Side-chain changes in a minibinder against a minor tail protein

A phenylalanine sits in a loop of the target, a minor tail protein, just ahead of a pair of arginines. The starting minibinder, 94 residues long, was modelled with its second and third helices lying across this loop and the neighbouring surface. All structures and binding effects described here were computed rather than measured, and they may be mistaken.

Target sequence: MTDQPELEFPFHMQLTEPDYDSAKALKDALELLRKDGWGRGKFHDESTGKRDSLGALGAPFGTTRPEAVDYLAYAVRMRDGAPPIPASMDPQRVVINWNDGFRRKFSEVESVFKAAIRYAEGKGVSVRPGR

Starting binder sequence: SEEELTEEQKERRKEKKKLVKKVIKEVLKDNDLDVDDVDVEELVIAYDGQNQRLHGNFMLDMSEEELYEDLDFVLADAIEEVKKELKKEKKKKA

Mutant 1. The first mutation was L54M, in the binder's second helix, where leucine lay against target Q92, R93 and I96. The mutant's predicted affinity was higher than that of the starting design. Methionine kept those neighbours and also reached target D90, although a backbone hydrogen bond between binder V74 and target N97 disappeared. The longer, more flexible side chain may have fitted this surface better. L54M was carried forward.

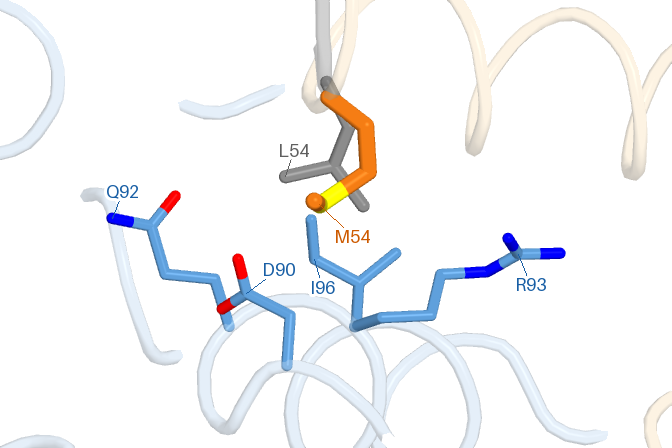
L54M beside target D90, Q92, R93 and I96, with the old side chain gray, the new one orange and target residues blue. Dashes in these pictures mark polar contacts in a single prediction; the text counts only contacts that most of the models share.

Mutant 2. F73E replaced a ring in the third helix that rested on target I85, P86, M89 and N97. Built from the best design so far, this mutant was predicted to be a far weaker binder and was dropped. No reliable bound arrangement emerged. A carboxylate is costly to remove from water and probably suited this largely nonpolar patch poorly.

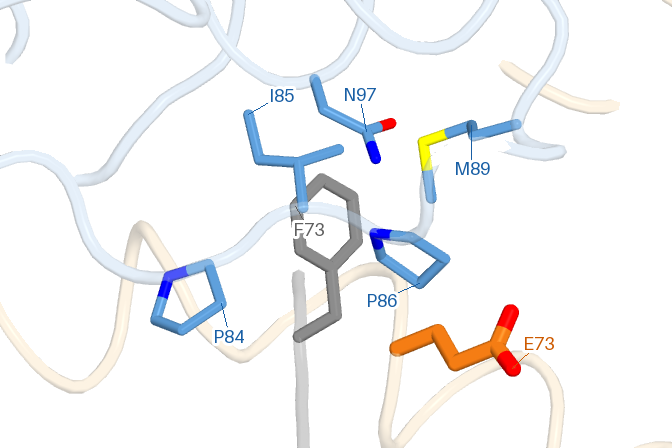
F73E with target P84, I85, P86, M89 and N97.

Mutant 3. A46V enlarged a second-helix alanine that had no consistent contact with the target. Judged against the best design so far, the modelled hold was about as firm, and the mutation was not kept. Valine made no lasting contact either, so its extra bulk apparently had little to work on.

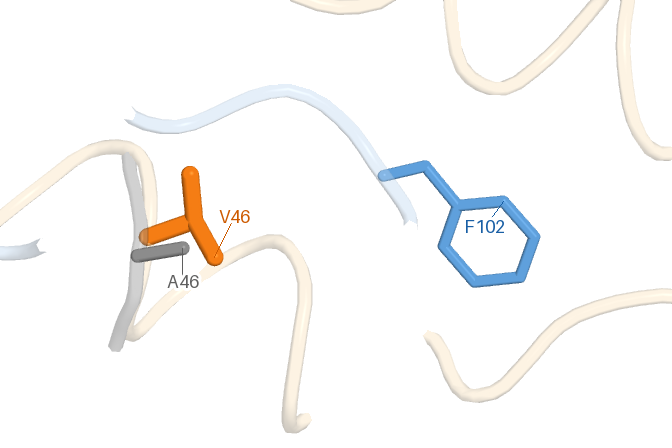
A46V near target F102.

Mutant 4. A78V altered a third-helix alanine that touched target F102. The mutant was predicted to bind worse, and alanine stayed. Valine still met F102, while elsewhere binder F58 and V74 gained contacts and binder E85 stopped resting against target R103. A branched side chain may have crowded the ring and shifted the helix.

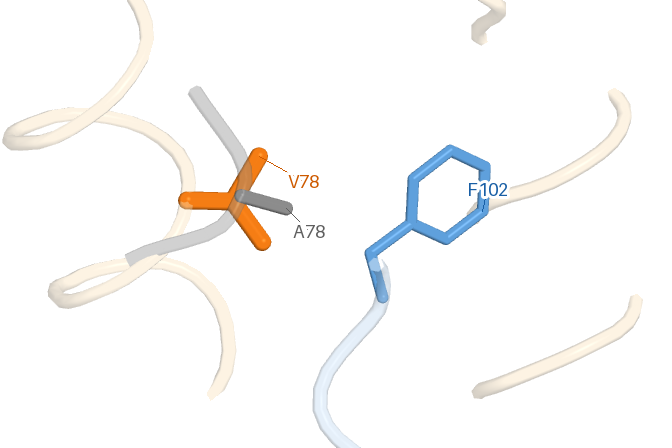
A78V against target F102.

Mutant 5. A46P returned to the second-helix alanine that lacked a regular target partner. Computed affinity was lower than for the best design so far, and the mutation was discarded. Proline found no partner either, and several other contacts went, including the hydrogen bond from binder R53 to the backbone of target G41. Proline cannot donate a helical backbone hydrogen bond, so it may have distorted the helix.

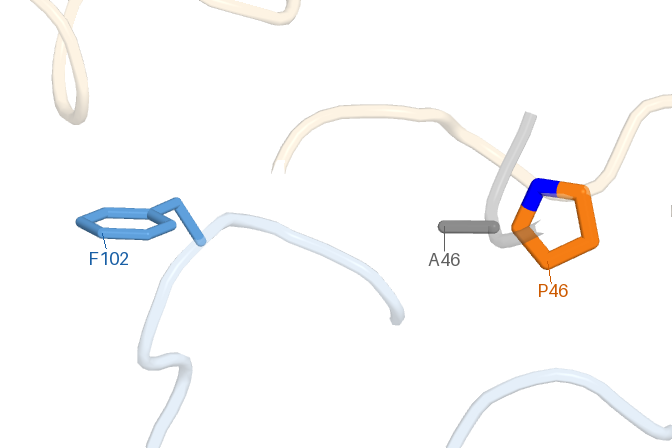
A46P near target F102.

Mutant 6. R53E reversed a charge in the second helix. The arginine lay against target G41, K42, F43 and I96, hydrogen bonded to the G41 backbone and formed salt bridges with D52 and D100. The mutant came out as a far weaker binder in the prediction and was set aside. It could not be placed on the target with confidence, plausibly because an acid now faced the aspartates that arginine had paired with.

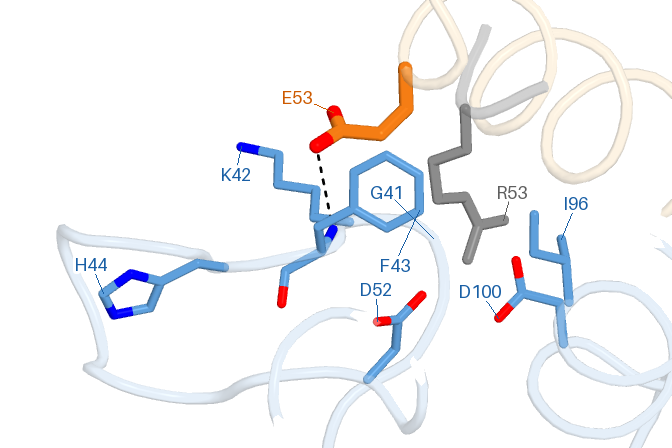
R53E among target G41, K42, F43, D52, I96 and D100.

Mutant 7. V74H changed a third-helix valine that only grazed target R93 and N97. Relative to the best design so far, the predicted hold was looser, so valine remained. Histidine leaned on N97 and hydrogen bonded to it, and binder E42 gained contact with target F102. These contacts do not explain the decline, a reminder that a new hydrogen bond need not be a net gain.

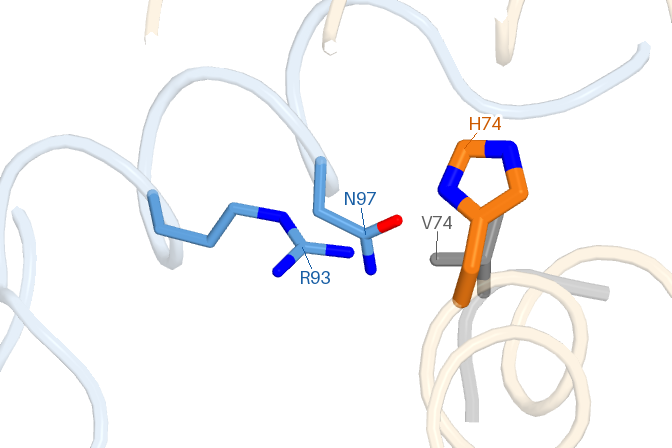
V74H beside target R93 and N97.

Mutant 8. R53Q put a neutral amide in place of the arginine that bridged target D52 and D100. This mutant was expected to bind far worse and was not retained. Again the model gave no trustworthy pose. Since glutamine brings no negative charge, repulsion could not be the whole story at this position; arginine's own charge and reach probably mattered.

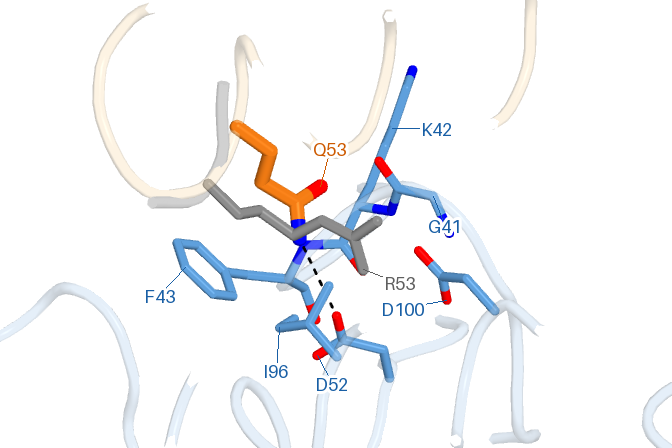
R53Q among target G41, K42, F43, D52, I96 and D100.

Mutant 9. Q50R and R53Y were made together in the second helix. Binder Q50 had hydrogen bonded to target R93 and touched I96 and N97, while R53 had paired with the aspartates. Predicted affinity fell far below that of the best design so far, and neither mutation was kept. The bound position was uncertain. Losing R53 could have sufficed, given the earlier substitutions, so little can be inferred about Q50R.

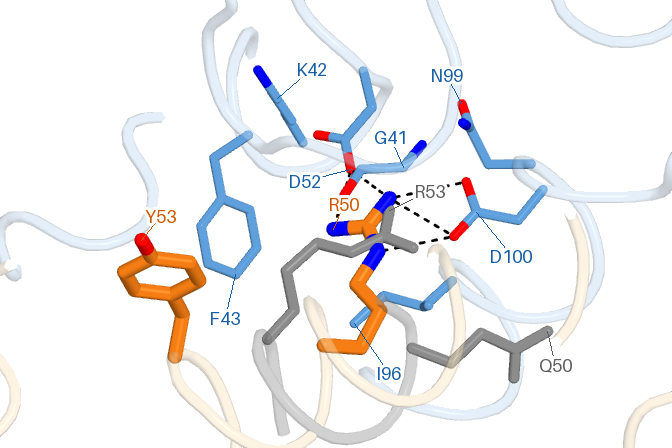
Q50R and R53Y with target G41, K42, F43, D52, I96, N99 and D100.

Mutant 10. L43K and Q50E changed two second-helix residues, the leucine resting on target F102 and the glutamine bonded to target R93. The result was a weaker binder by prediction, and both were dropped. E50 formed a salt bridge with R93 but left N97, K43 hardly reached F102, and binder R53 lost its bond to the G41 backbone. Poorer nonpolar contact may have outweighed the new ion pair, though the mutations were not tested separately.

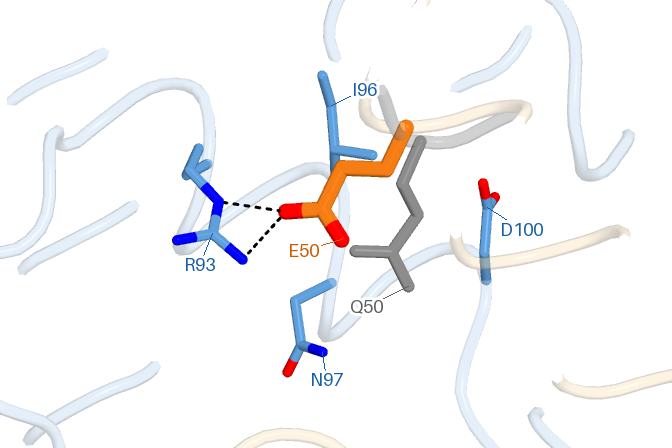
Q50E beside target R93, I96, N97 and D100.

Mutant 11. E4D shortened a binder loop residue with no stable target contact, and E81R replaced a third-helix glutamate that just brushed target F102. Against the best design so far, the computed hold was firmer. D4 remained uninvolved, whereas R81 hydrogen bonded to the F102 backbone and formed a salt bridge with target E108, despite the like charge of target R104 nearby. Those contacts make E81R the likelier cause, but it was never isolated. Both mutations were carried forward.

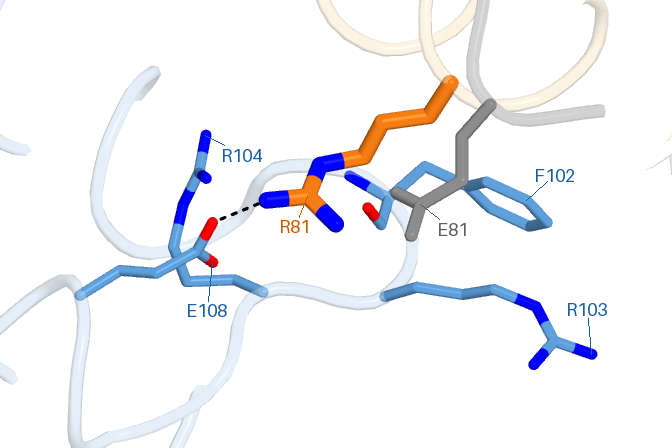
E81R with target F102, R103, R104 and E108.

Mutant 12. R53H was combined with D77W. Binder R53 had bridged the target aspartates, and D77, in the third helix, had touched target P83 and formed salt bridges with R79 and R104. The mutant was predicted to bind far worse and was abandoned. H53 stayed in the pocket, hydrogen bonding to D52, D100 and the F43 backbone, while W77 lay against target A82, P83 and W98. Both positions had given up their salt bridges, and either loss could have been responsible.

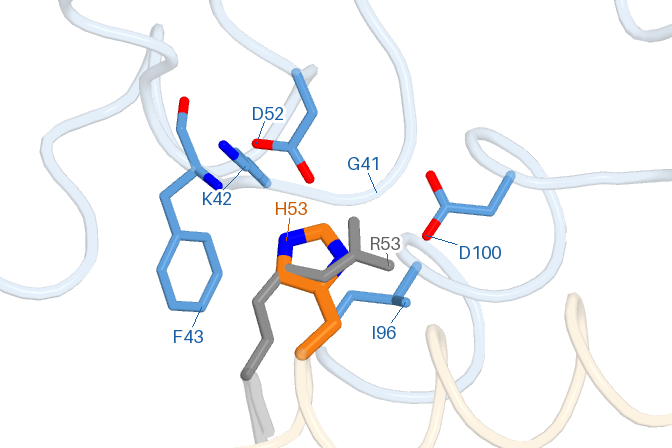
R53H among target G41, K42, F43, D52, I96 and D100.

Mutant 13. F73G removed the binder ring that covered target I85, P86, M89 and N97. Modelled affinity was far lower than for the best design so far, so phenylalanine stayed. Glycine scarcely touched P86. The patch was probably left unfilled, and glycine's flexibility may also have destabilised the helix.

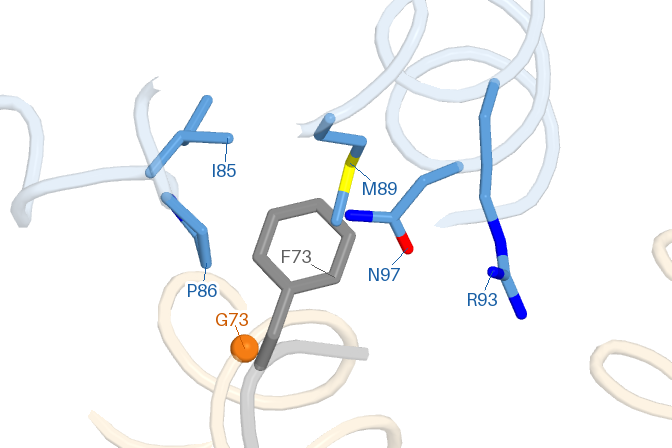
F73G with target I85, P86, M89, R93 and N97.

Mutant 14. E85R reversed the charge of a third-helix glutamate that lay along target R103 and formed a salt bridge with it. The mutant was computed to be a far weaker binder and was not pursued. R85 had no persistent target contact, and binder R53 lost its hydrogen bond to the G41 backbone. Exchanging attraction for repulsion near R103 may have disturbed the wider interface.

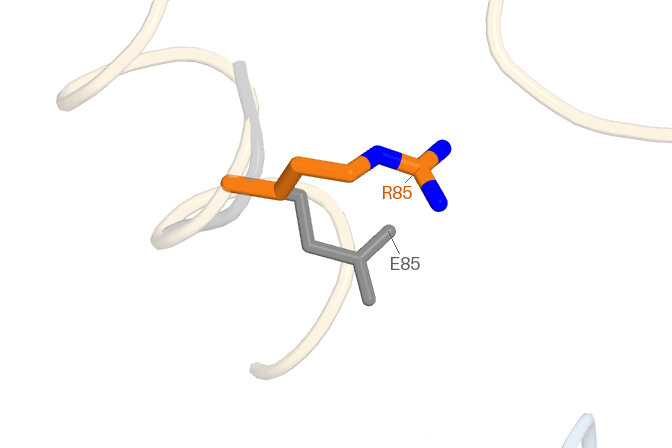
E85R, with the old binder laid onto the new pose and no target residue close enough to be drawn.

Mutant 15. E80V replaced a third-helix glutamate that made no sustained contact with the target. Compared with the best design so far, the predicted hold was firmer. Valine settled against target P83, although binder M54 left D90 and binder D77 lost its salt bridge with R104. A compact nonpolar group probably suited the proline ring better than a charged one. E80V was carried forward.

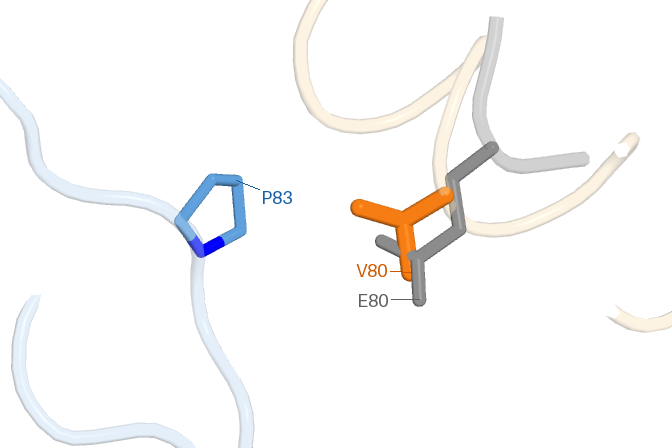
E80V against target P83.

Mutant 16. Q50K and D77K introduced two lysines. Binder Q50 had hydrogen bonded to target R93 and N97, and D77 had paired with target R79 and touched P83. The mutant was expected to bind far worse, and neither lysine was kept. No dependable complex was obtained. Each mutation put a positive charge where a target arginine had been the partner, so either or both may have caused repulsion.

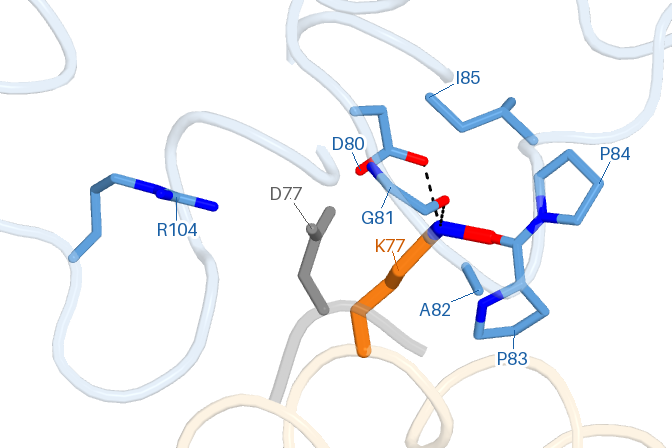
D77K near target A82, P83, P84, I85 and R104.

Mutant 17. F73H changed the binder ring that now contacted target I85, M89, R93 and N97. Predicted affinity was lower than for the best design so far, and phenylalanine was retained. Histidine rested only on target P86. Its decline was milder than with glutamate or glycine, suggesting that a smaller, polar ring could partly stand in for a large nonpolar one.

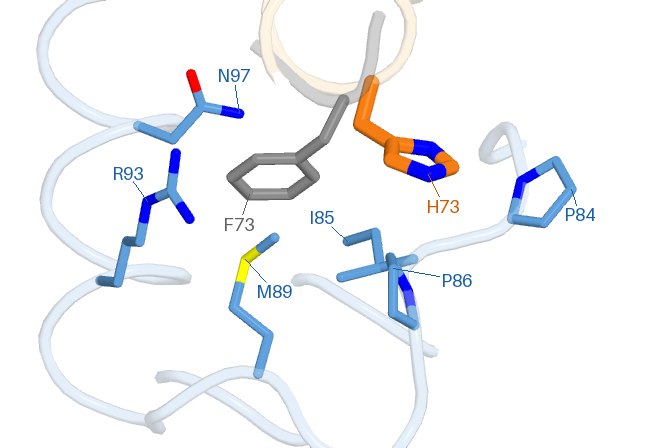
F73H with target I85, P86, M89, R93 and N97.

The best design overall was mutant 15, carrying E4D, L54M, E80V and E81R. It was predicted to bind far better than the starting design, with a confidently modelled interface.

Final binder sequence: SEEDLTEEQKERRKEKKKLVKKVIKEVLKDNDLDVDDVDVEELVIAYDGQNQRMHGNFMLDMSEEELYEDLDFVLADAIVRVKKELKKEKKKKA

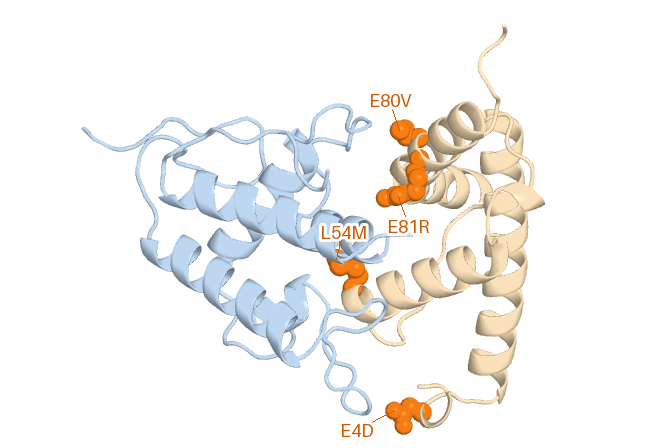
The whole final complex, with the target pale blue, the binder pale orange and side chains that differ from the start as orange spheres.

For this target, the predictions favored two anchors on the binder: arginine at 53, reaching target D52 and D100, and phenylalanine at 73, covering the patch around target I85 and M89. Around them, they favored methionine at 54 against target Q92, R93 and I96, valine at 80 against P83, and a small alanine at 78 beside F102, which binder L43 and V82 also touched. Among polar contacts, they favored glutamate at 85 for target R103 and, less certainly because these changes came in pairs, arginine at 81 for E108, aspartate at 77 for R79 and glutamine at 50 for R93 and N97. They argued against replacing either anchor, putting positive charges in place of the partners of target arginines, introducing proline at 46, and adding bulk with histidine at 74 or valine at 78.